Mutating a 64-residue minibinder against Priestia endonuclease III

Target, endonuclease III from Priestia (possibly a single domain of it): MSNVYKLTEKLLSYNEEASNRLKVVKAKEQSADFYEEVKPYAETFFSLLDEWEKAVRKWILETKPKYVHFTQVDAATENLHNVILQSFHKDTRAKQFSKMYISNKYFLESILAEKEKGA

Starting binder: MTPEERRRLALFVDPFAFVLSYKLGRLIRLAGEDGREPTPEEVARVIAESFQRAVAMVRSSEPN

Predicted complex (target, then binder):
């Protein structure tokens, strides 16, 4: 139970870092190197994302939150994956990225809002 | 194959394999949780998405 909230907080941090990274990458007009920067960062992130998805799916089955559904988890998992990887590329389309970033933020915050109900 | 051709191939293949391993592994896990195997259509979609991501990475990394 508490594990899903901590994992969600970590993903919120990654989502925010991705937004900031894209701004830097575009300002420098230089994409990150795959071997030196993208791969090691994404390996850590993919491990976290997989752990989070398993935890949140179990949490939905166990607590049956009224407004959090499996389809939203599926969409957020895909959007978080794309946002993280796209954040390293100078040619990423900023409006599309922003829509995914905002969607991720709202959904992750909605999971954290369930924590506040209990206490 | 020349060393230059080998380097260009690796610059695409490595990101492609990296993304594909994640997306395909996730697809297999999710289908298994539902007591089934992935469909050919689901696998094809994952391959295409992974390919498109790898192309974007290579294209964006090229010098001006």
């Amino acid at each position: 139970m508490s594990n899903v909230y901590k994992l969600t907080e970590k993903l919120l941090s990654y989502n925010e870092e991705a937004s900031n990274r894209l701004k830097v990458v575009k300002a420098k007009e230089q994409s990150a190197d795959f071997y030196e920067e993208v791969k090691p960062y994404a390996e850590t992130f993919f491990s976290l994302l997989d752990e989070w998805e398993k935890a949140v799916r179990k949490w939905i089955l166990e607590t049956k939150p009224k407004y959090v559904h499996f389809t939203q988890v599926d969409a957020a998992t895909e959007n978080l994956h794309n946002v993280i990887l796209q954040s390293f590329h100078k040619d990423t389309r900023a409006k599309q990225f922003s829509k995914m970033y905002i969607s991720n933020k709202y959904f992750l915050e909605s999971i954290l809002a369930e924590k506040e109900k209990g206490a | 194959m020349t060393p230059e051709e080998r380097r260009r191939l690796a610059l695409f293949v490595d990101p492609f394999a990296f993304v594909l391993s994640y997306k395909l592994g996730r697809l297999i896990r999710l289908a298994g949780e539902d007591g089934r195997e992935p469909t050919p259509e689901e696998v094809a979609r994952v391959i295409a998405e992974s390919f498109q991501r790898a192309v974007a990475m290579v294209r964006s990394s090229e010098p001006n």

The site is a helical face of the target bordered by loops. The binder's first helix runs from the target's aromatic loop residues F34 and Y35, past F46 and H81, to a charged patch where D50, E53, D74 and E78 lie near K54 and R57. Its second helix meets target L85 and Q86 and the loops bearing S31 and H89. All structures and outcomes here are computed, and none has been tested in the lab.

Each mutant is made from the template, meaning the best design so far, and is compared with it. Mutations always refer to the binder.

1. D14P, P15A and S61A come together. In the first helix, D14 hydrogen-bonds to target Y35 and P15 rests on target F34, while S61 in the second only grazes target S31 and A32. The mutant is a far poorer predicted binder, and the starting design remains the template. No reliable complex emerges. Proline cannot supply the aspartate's hydrogen bond, which may matter, but the mutations cannot be judged separately.

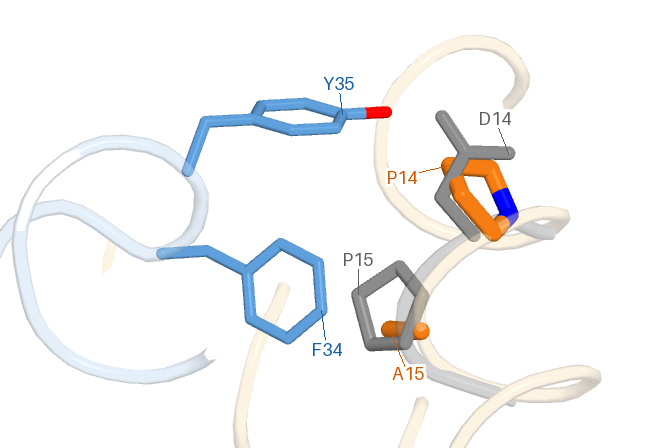
D14P and P15A beside target F34 and Y35, with old side chains in gray, new ones in orange and target residues in blue. Here and below, any dashes link polar atoms that lie close in one sampled model; the description keeps to bonds found in a majority of the models.

2. L30R replaces a first-helix leucine that lies against target R57. It is predicted to strengthen binding and enters the template. The arginine still leans on R57 and adds salt bridges to target E53 and D74. Pairing with these acids probably outweighs the cost of approaching another positive charge.

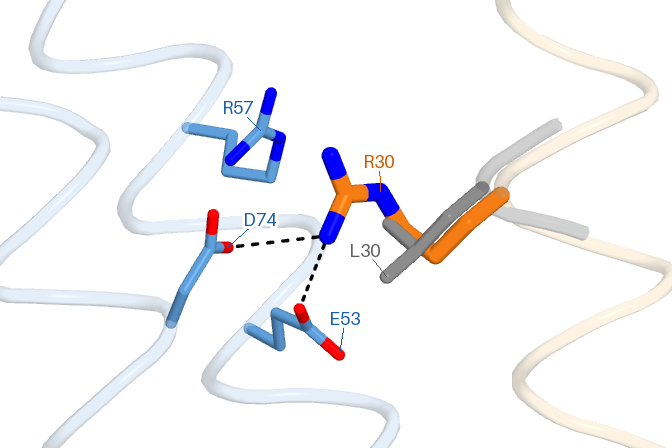
L30R among target E53, R57 and D74.

3. P15K puts a lysine where proline touches target F34. Predicted binding is about the same, so the template keeps P15. The lysine also lies on F34, which may be why the swap is tolerated. Nearby, binder L11 settles against target F34 and Y35, while binder A10 loses its backbone hydrogen bond to Y35.

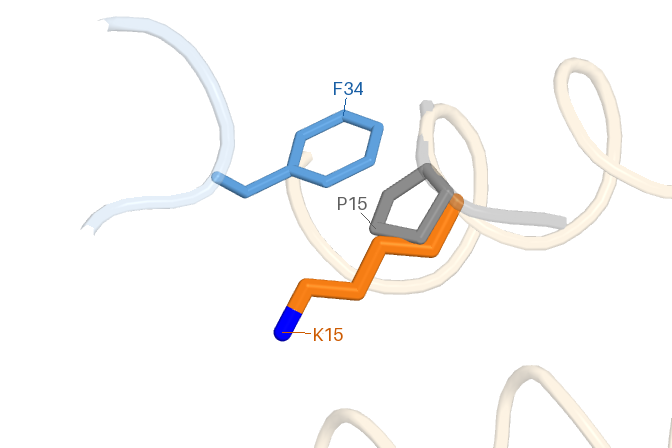
P15K next to target F34.

4. R53M changes a second-helix arginine that sits against target L85 and Q86. The result is a poorer predicted binder and is set aside. Methionine touches target N82 and L85, and binder Y22 gains a hydrogen bond to target D50. These modest shifts do not clearly explain the loss.

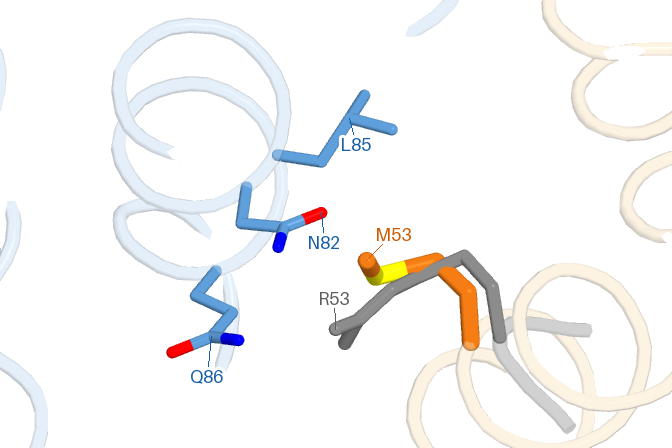
R53M with target N82, L85 and Q86.

5. Y22R exchanges the first-helix tyrosine lying against target F46 and H81. This is predicted to weaken binding greatly, and the template is unchanged. The arginine keeps F46 and forms a salt bridge with target D50, but leaves H81. With these neighbours on the helix, it seems to fit the surface too poorly for the charge pair to compensate.

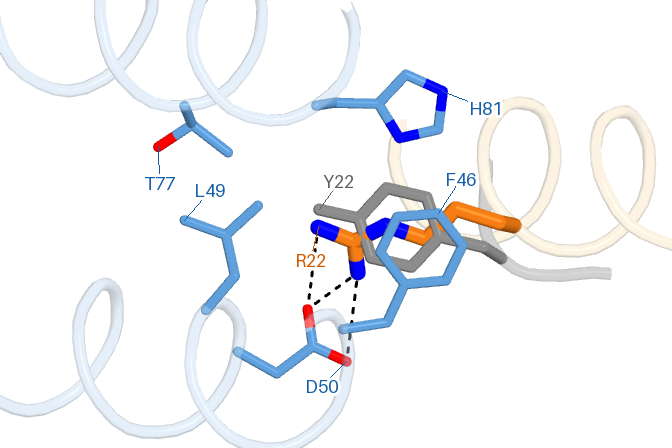
Y22R with target F46, L49, D50, T77 and H81.

6. R29F, M57V and R59N span both helices. R29 forms salt bridges with target D50 and E53 alongside K54, M57 contacts target F34 and H89, and R59 just brushes target D91. The combination is a much poorer predicted binder and is dropped. It has no dependable placement on the target. Putting a phenyl ring against acids is a plausible cause, though the shorter side chain at 57 or the change at 59 could contribute.

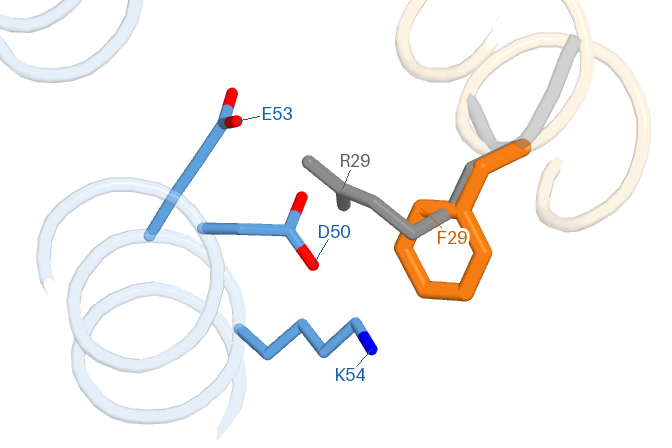
R29F, overlaid on the template's pose, near target D50, E53 and K54.

7. L11E places an acid in the first helix where leucine only skims target Y35. Predicted binding hardly moves, and leucine stays. The glutamate is just as marginal to Y35, so there is probably little to gain or lose.

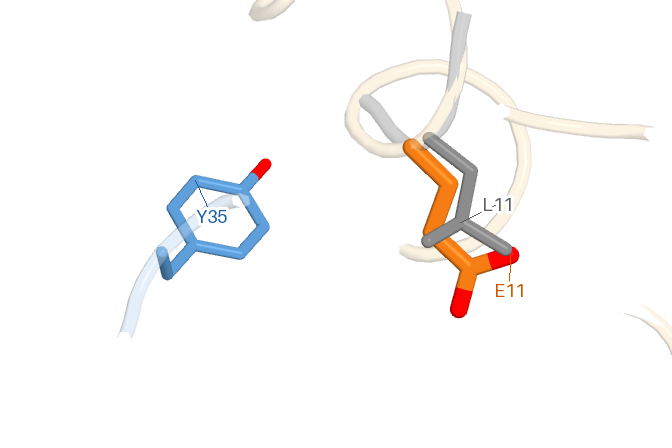
L11E beside target Y35.

8. F18W enlarges a first-helix ring nestled among target F34, K39, A42, E43 and F46. The mutation is predicted to weaken binding sharply and is not kept. The complex is too uncertain to read contacts from, but the likely inference is that this enclosed spot has no room for an indole.

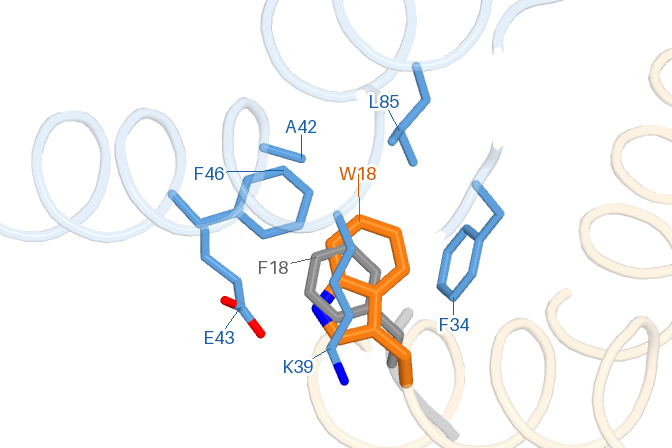
F18W with target F34, K39, A42, E43, F46 and L85.

9. D14I, F18L and S60Q are combined. D14 hydrogen-bonds to target Y35, F18 fills the space between target F34 and F46, and S60 hydrogen-bonds to target S31 while touching H89 and D91. A far poorer predicted binder results, leaving the template as it is. No convincing bound arrangement is found. Replacing short hydrogen-bonding side chains at 14 and 60 may be responsible, but no single mutation can be blamed.

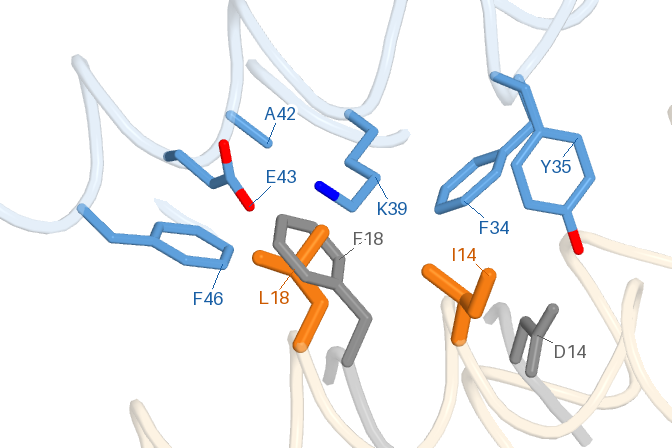
F18L and D14I with target F34, Y35, K39, A42, E43 and F46.

10. P15K, F18L and Y22R alter successive turns of the first helix. P15 touches target F34, F18 sits between target F34 and F46, and Y22 meets target F46 and H81. Together they are predicted to strengthen binding, and all three join the template. K15 keeps F34, L18 keeps the ring's partners except target E43, and R22 lies along target F46, L49 and H81. Binder L11 moves onto F34 and Y35, binder A10 loses its hydrogen bond to Y35, and the charge of binder R29 is no longer close to target K54. Since P15K alone is neutral and Y22R alone is very harmful, the positions appear coupled. Perhaps the smaller leucine lets the arginine settle differently.

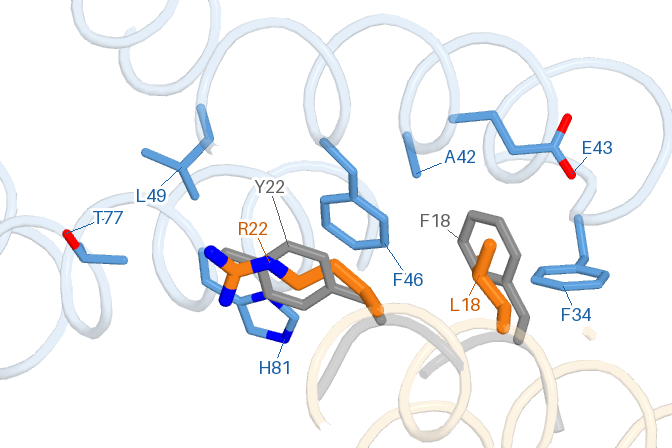
F18L and Y22R with target F34, A42, E43, F46, L49, T77 and H81.

11. L11E is tried on the new template, where the leucine rests on target F34 and Y35. Predicted binding is essentially unchanged, and the mutation is not adopted. Glutamate touches the same rings, presumably through its methylene groups, suggesting that this edge position does not need a strongly hydrophobic residue.

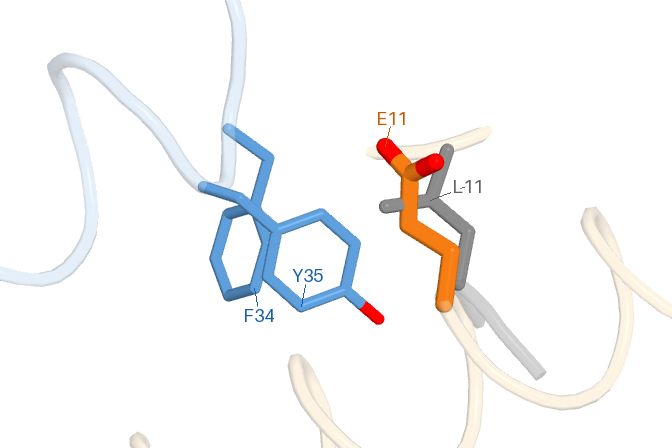
L11E beside target F34 and Y35.

12. R22A trims the arginine that runs along target F46, L49 and H81 to a methyl group. The mutant is a comparable predicted binder, so R22 remains. Alanine reaches only F46, while binder L18 picks up target E43. The arginine's longer reach apparently adds little here, a reminder that a visible contact need not be an important one.

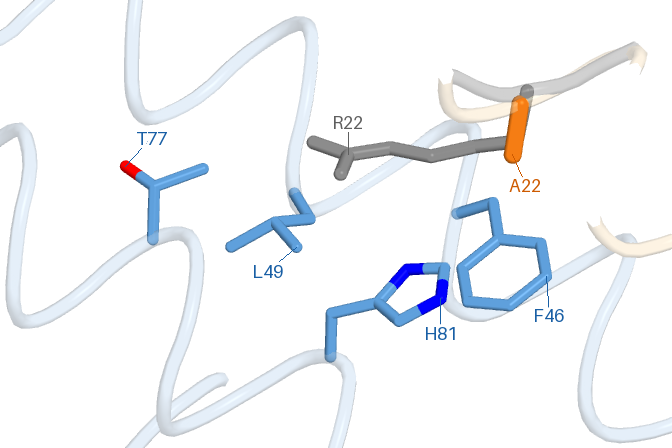
R22A with target F46, L49, T77 and H81.

13. R30K keeps the positive charge at a position where arginine now pairs with target D74 and lies against target R57. It is predicted to weaken binding, and arginine is retained. Lysine preserves the D74 salt bridge and stays near the charge of R57, but no longer nestles against it. Arginine probably suits this spot because it offers both the close fit seen with leucine and the charge pairing seen with lysine.

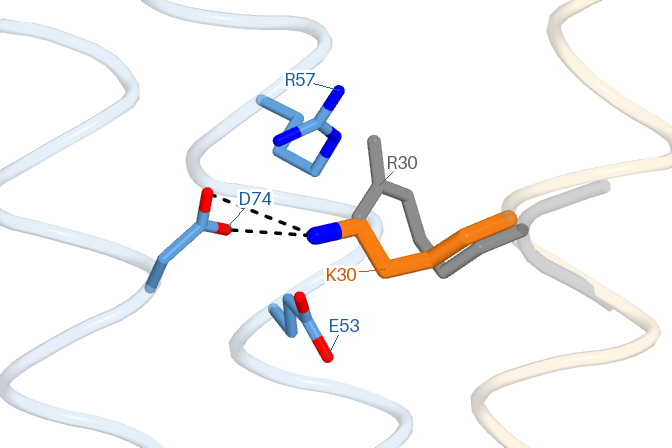
R30K among target E53, R57 and D74.

14. L18F restores the original ring where leucine contacts target F34, K39, A42 and F46. The reversion is a poorer predicted binder, so L18 stays. Phenylalanine regains target E43, but binder R22 loses target L49 and binder R26 no longer lies snugly against target E53. This isolates a benefit of leucine when K15 and R22 are present, possibly because a bulkier residue shifts how the rest of the helix sits.

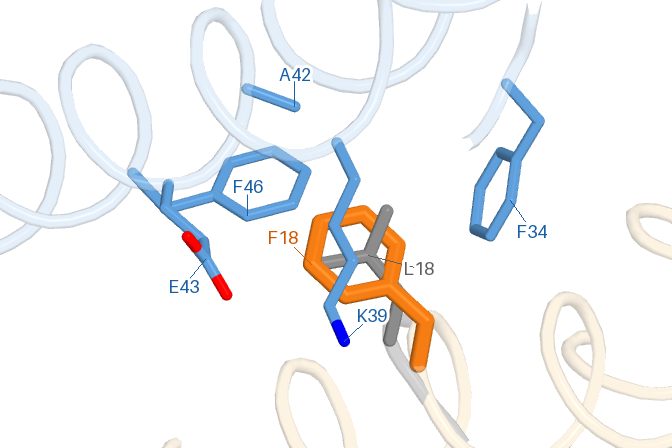
L18F with target F34, K39, A42, E43 and F46.

15. A56F adds a ring to the second helix, at an alanine with no consistent target contact. This gives a better predicted binder, which becomes the template. The phenylalanine lies on the target loop at H89, D91 and T92. Binder S60 gains hydrogen bonds to target S31 and the backbone of D91, although binder R29 again nears the charge of target K54. The ring likely covers unused surface and helps seat this end of the helix.

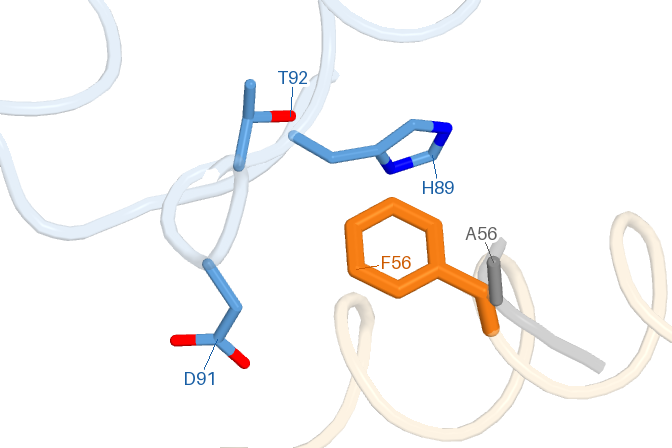
A56F against target H89, D91 and T92.

16. R53M is made on this template, where the arginine hydrogen-bonds to target N82 and touches L85 and Q86. It is predicted to strengthen binding and is carried forward. Methionine contacts N82 and L85, and binder S60 adds a hydrogen bond to the backbone of target K90. The methionine's partners match those in mutant 4, so they do not explain the reversal. Binder F56, a turn away, may favor a nonpolar neighbour, but the first helix has also changed since then.

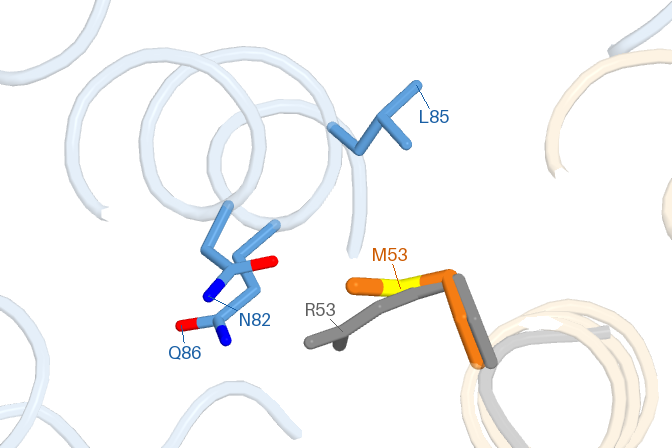
R53M beside target N82, L85 and Q86.

17. D14V replaces the aspartate that lies against target F34 and Y35 and hydrogen-bonds to the latter. The mutation is predicted to weaken binding severely, and D14 is kept. The mutant cannot be placed reliably on the target. Valine's branched, nonpolar side chain cannot accept a hydrogen bond, so this position probably depends on polar chemistry despite its aromatic surroundings.

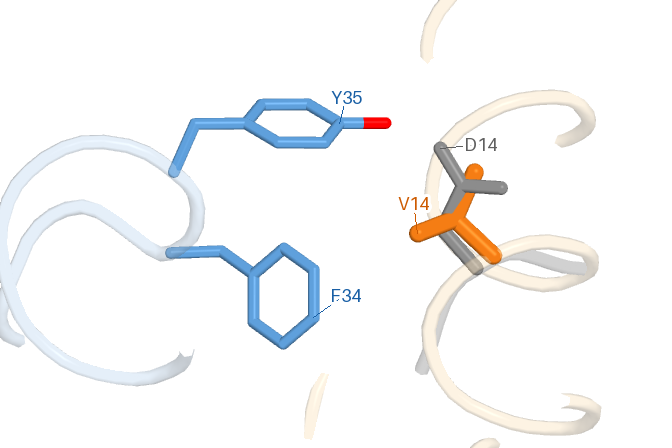
D14V, overlaid on the template's pose, next to target F34 and Y35.

18. D14M, K15L and K23Q remove charges from the first helix. D14 hydrogen-bonds to target Y35, K15 rests on target F34, and K23 forms a salt bridge with target E78 while touching H81. The mutant is a far poorer predicted binder and is discarded. Its bound geometry is too uncertain to interpret. The result matches every other replacement of D14, though the changes at 15 and 23 may share responsibility.

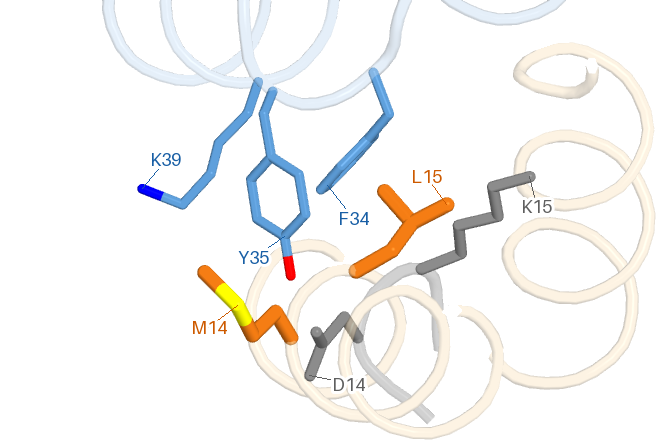
D14M and K15L with target F34, Y35 and K39.

The best design overall is mutant 16, which carries P15K, F18L, Y22R, L30R, R53M and A56F. It is a far better predicted binder than the starting design, and its interface is modelled with confidence.

Final binder: MTPEERRRLALFVDKFALVLSRKLGRLIRRAGEDGREPTPEEVARVIAESFQMAVFMVRSSEPN

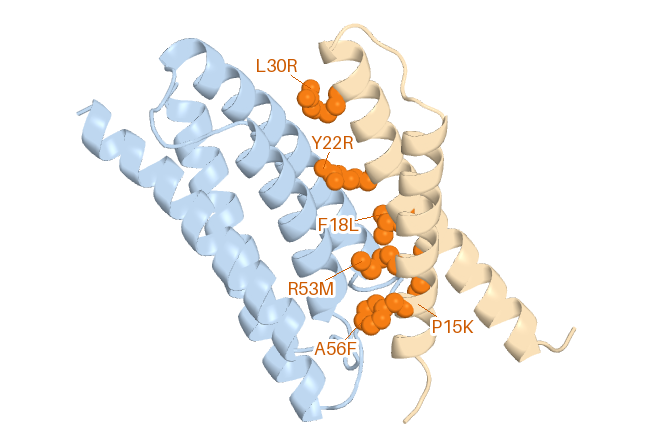
The whole final complex, with the target in pale blue, the binder in pale orange and side chains that differ from the start as orange spheres.

At the aromatic end of the site, the predictions favor an aspartate at binder position 14, hydrogen-bonded to target Y35, and a medium-sized hydrophobic residue at 18, between target F34 and F46. Leucine is preferred to phenylalanine there when the binder has K15 and R22. Binder positions 11 and 15 tolerate the charged residues tried, and 22 accepts arginine or alanine alongside L18.

Across the acidic patch, the predictions favor arginine at binder position 30 over leucine or lysine. In the final model, binder R22, K23, R26, R29 and R30 form salt bridges across target D50, E53, D74 and E78, although 23, 26 and 29 are never tested individually. On the second helix, the favored arrangement has F56 on the target's H89 loop, M57 against target F34 and H89, and S60 hydrogen-bonding to the loops. Methionine at binder 53, over target N82 and L85, helps only in the later template.

The changes to avoid, by these predictions, are a nonpolar residue at 14, tryptophan at 18, and arginine at 22 with phenylalanine still at 18. Positions 18 and 22 share target F46 and are best chosen together.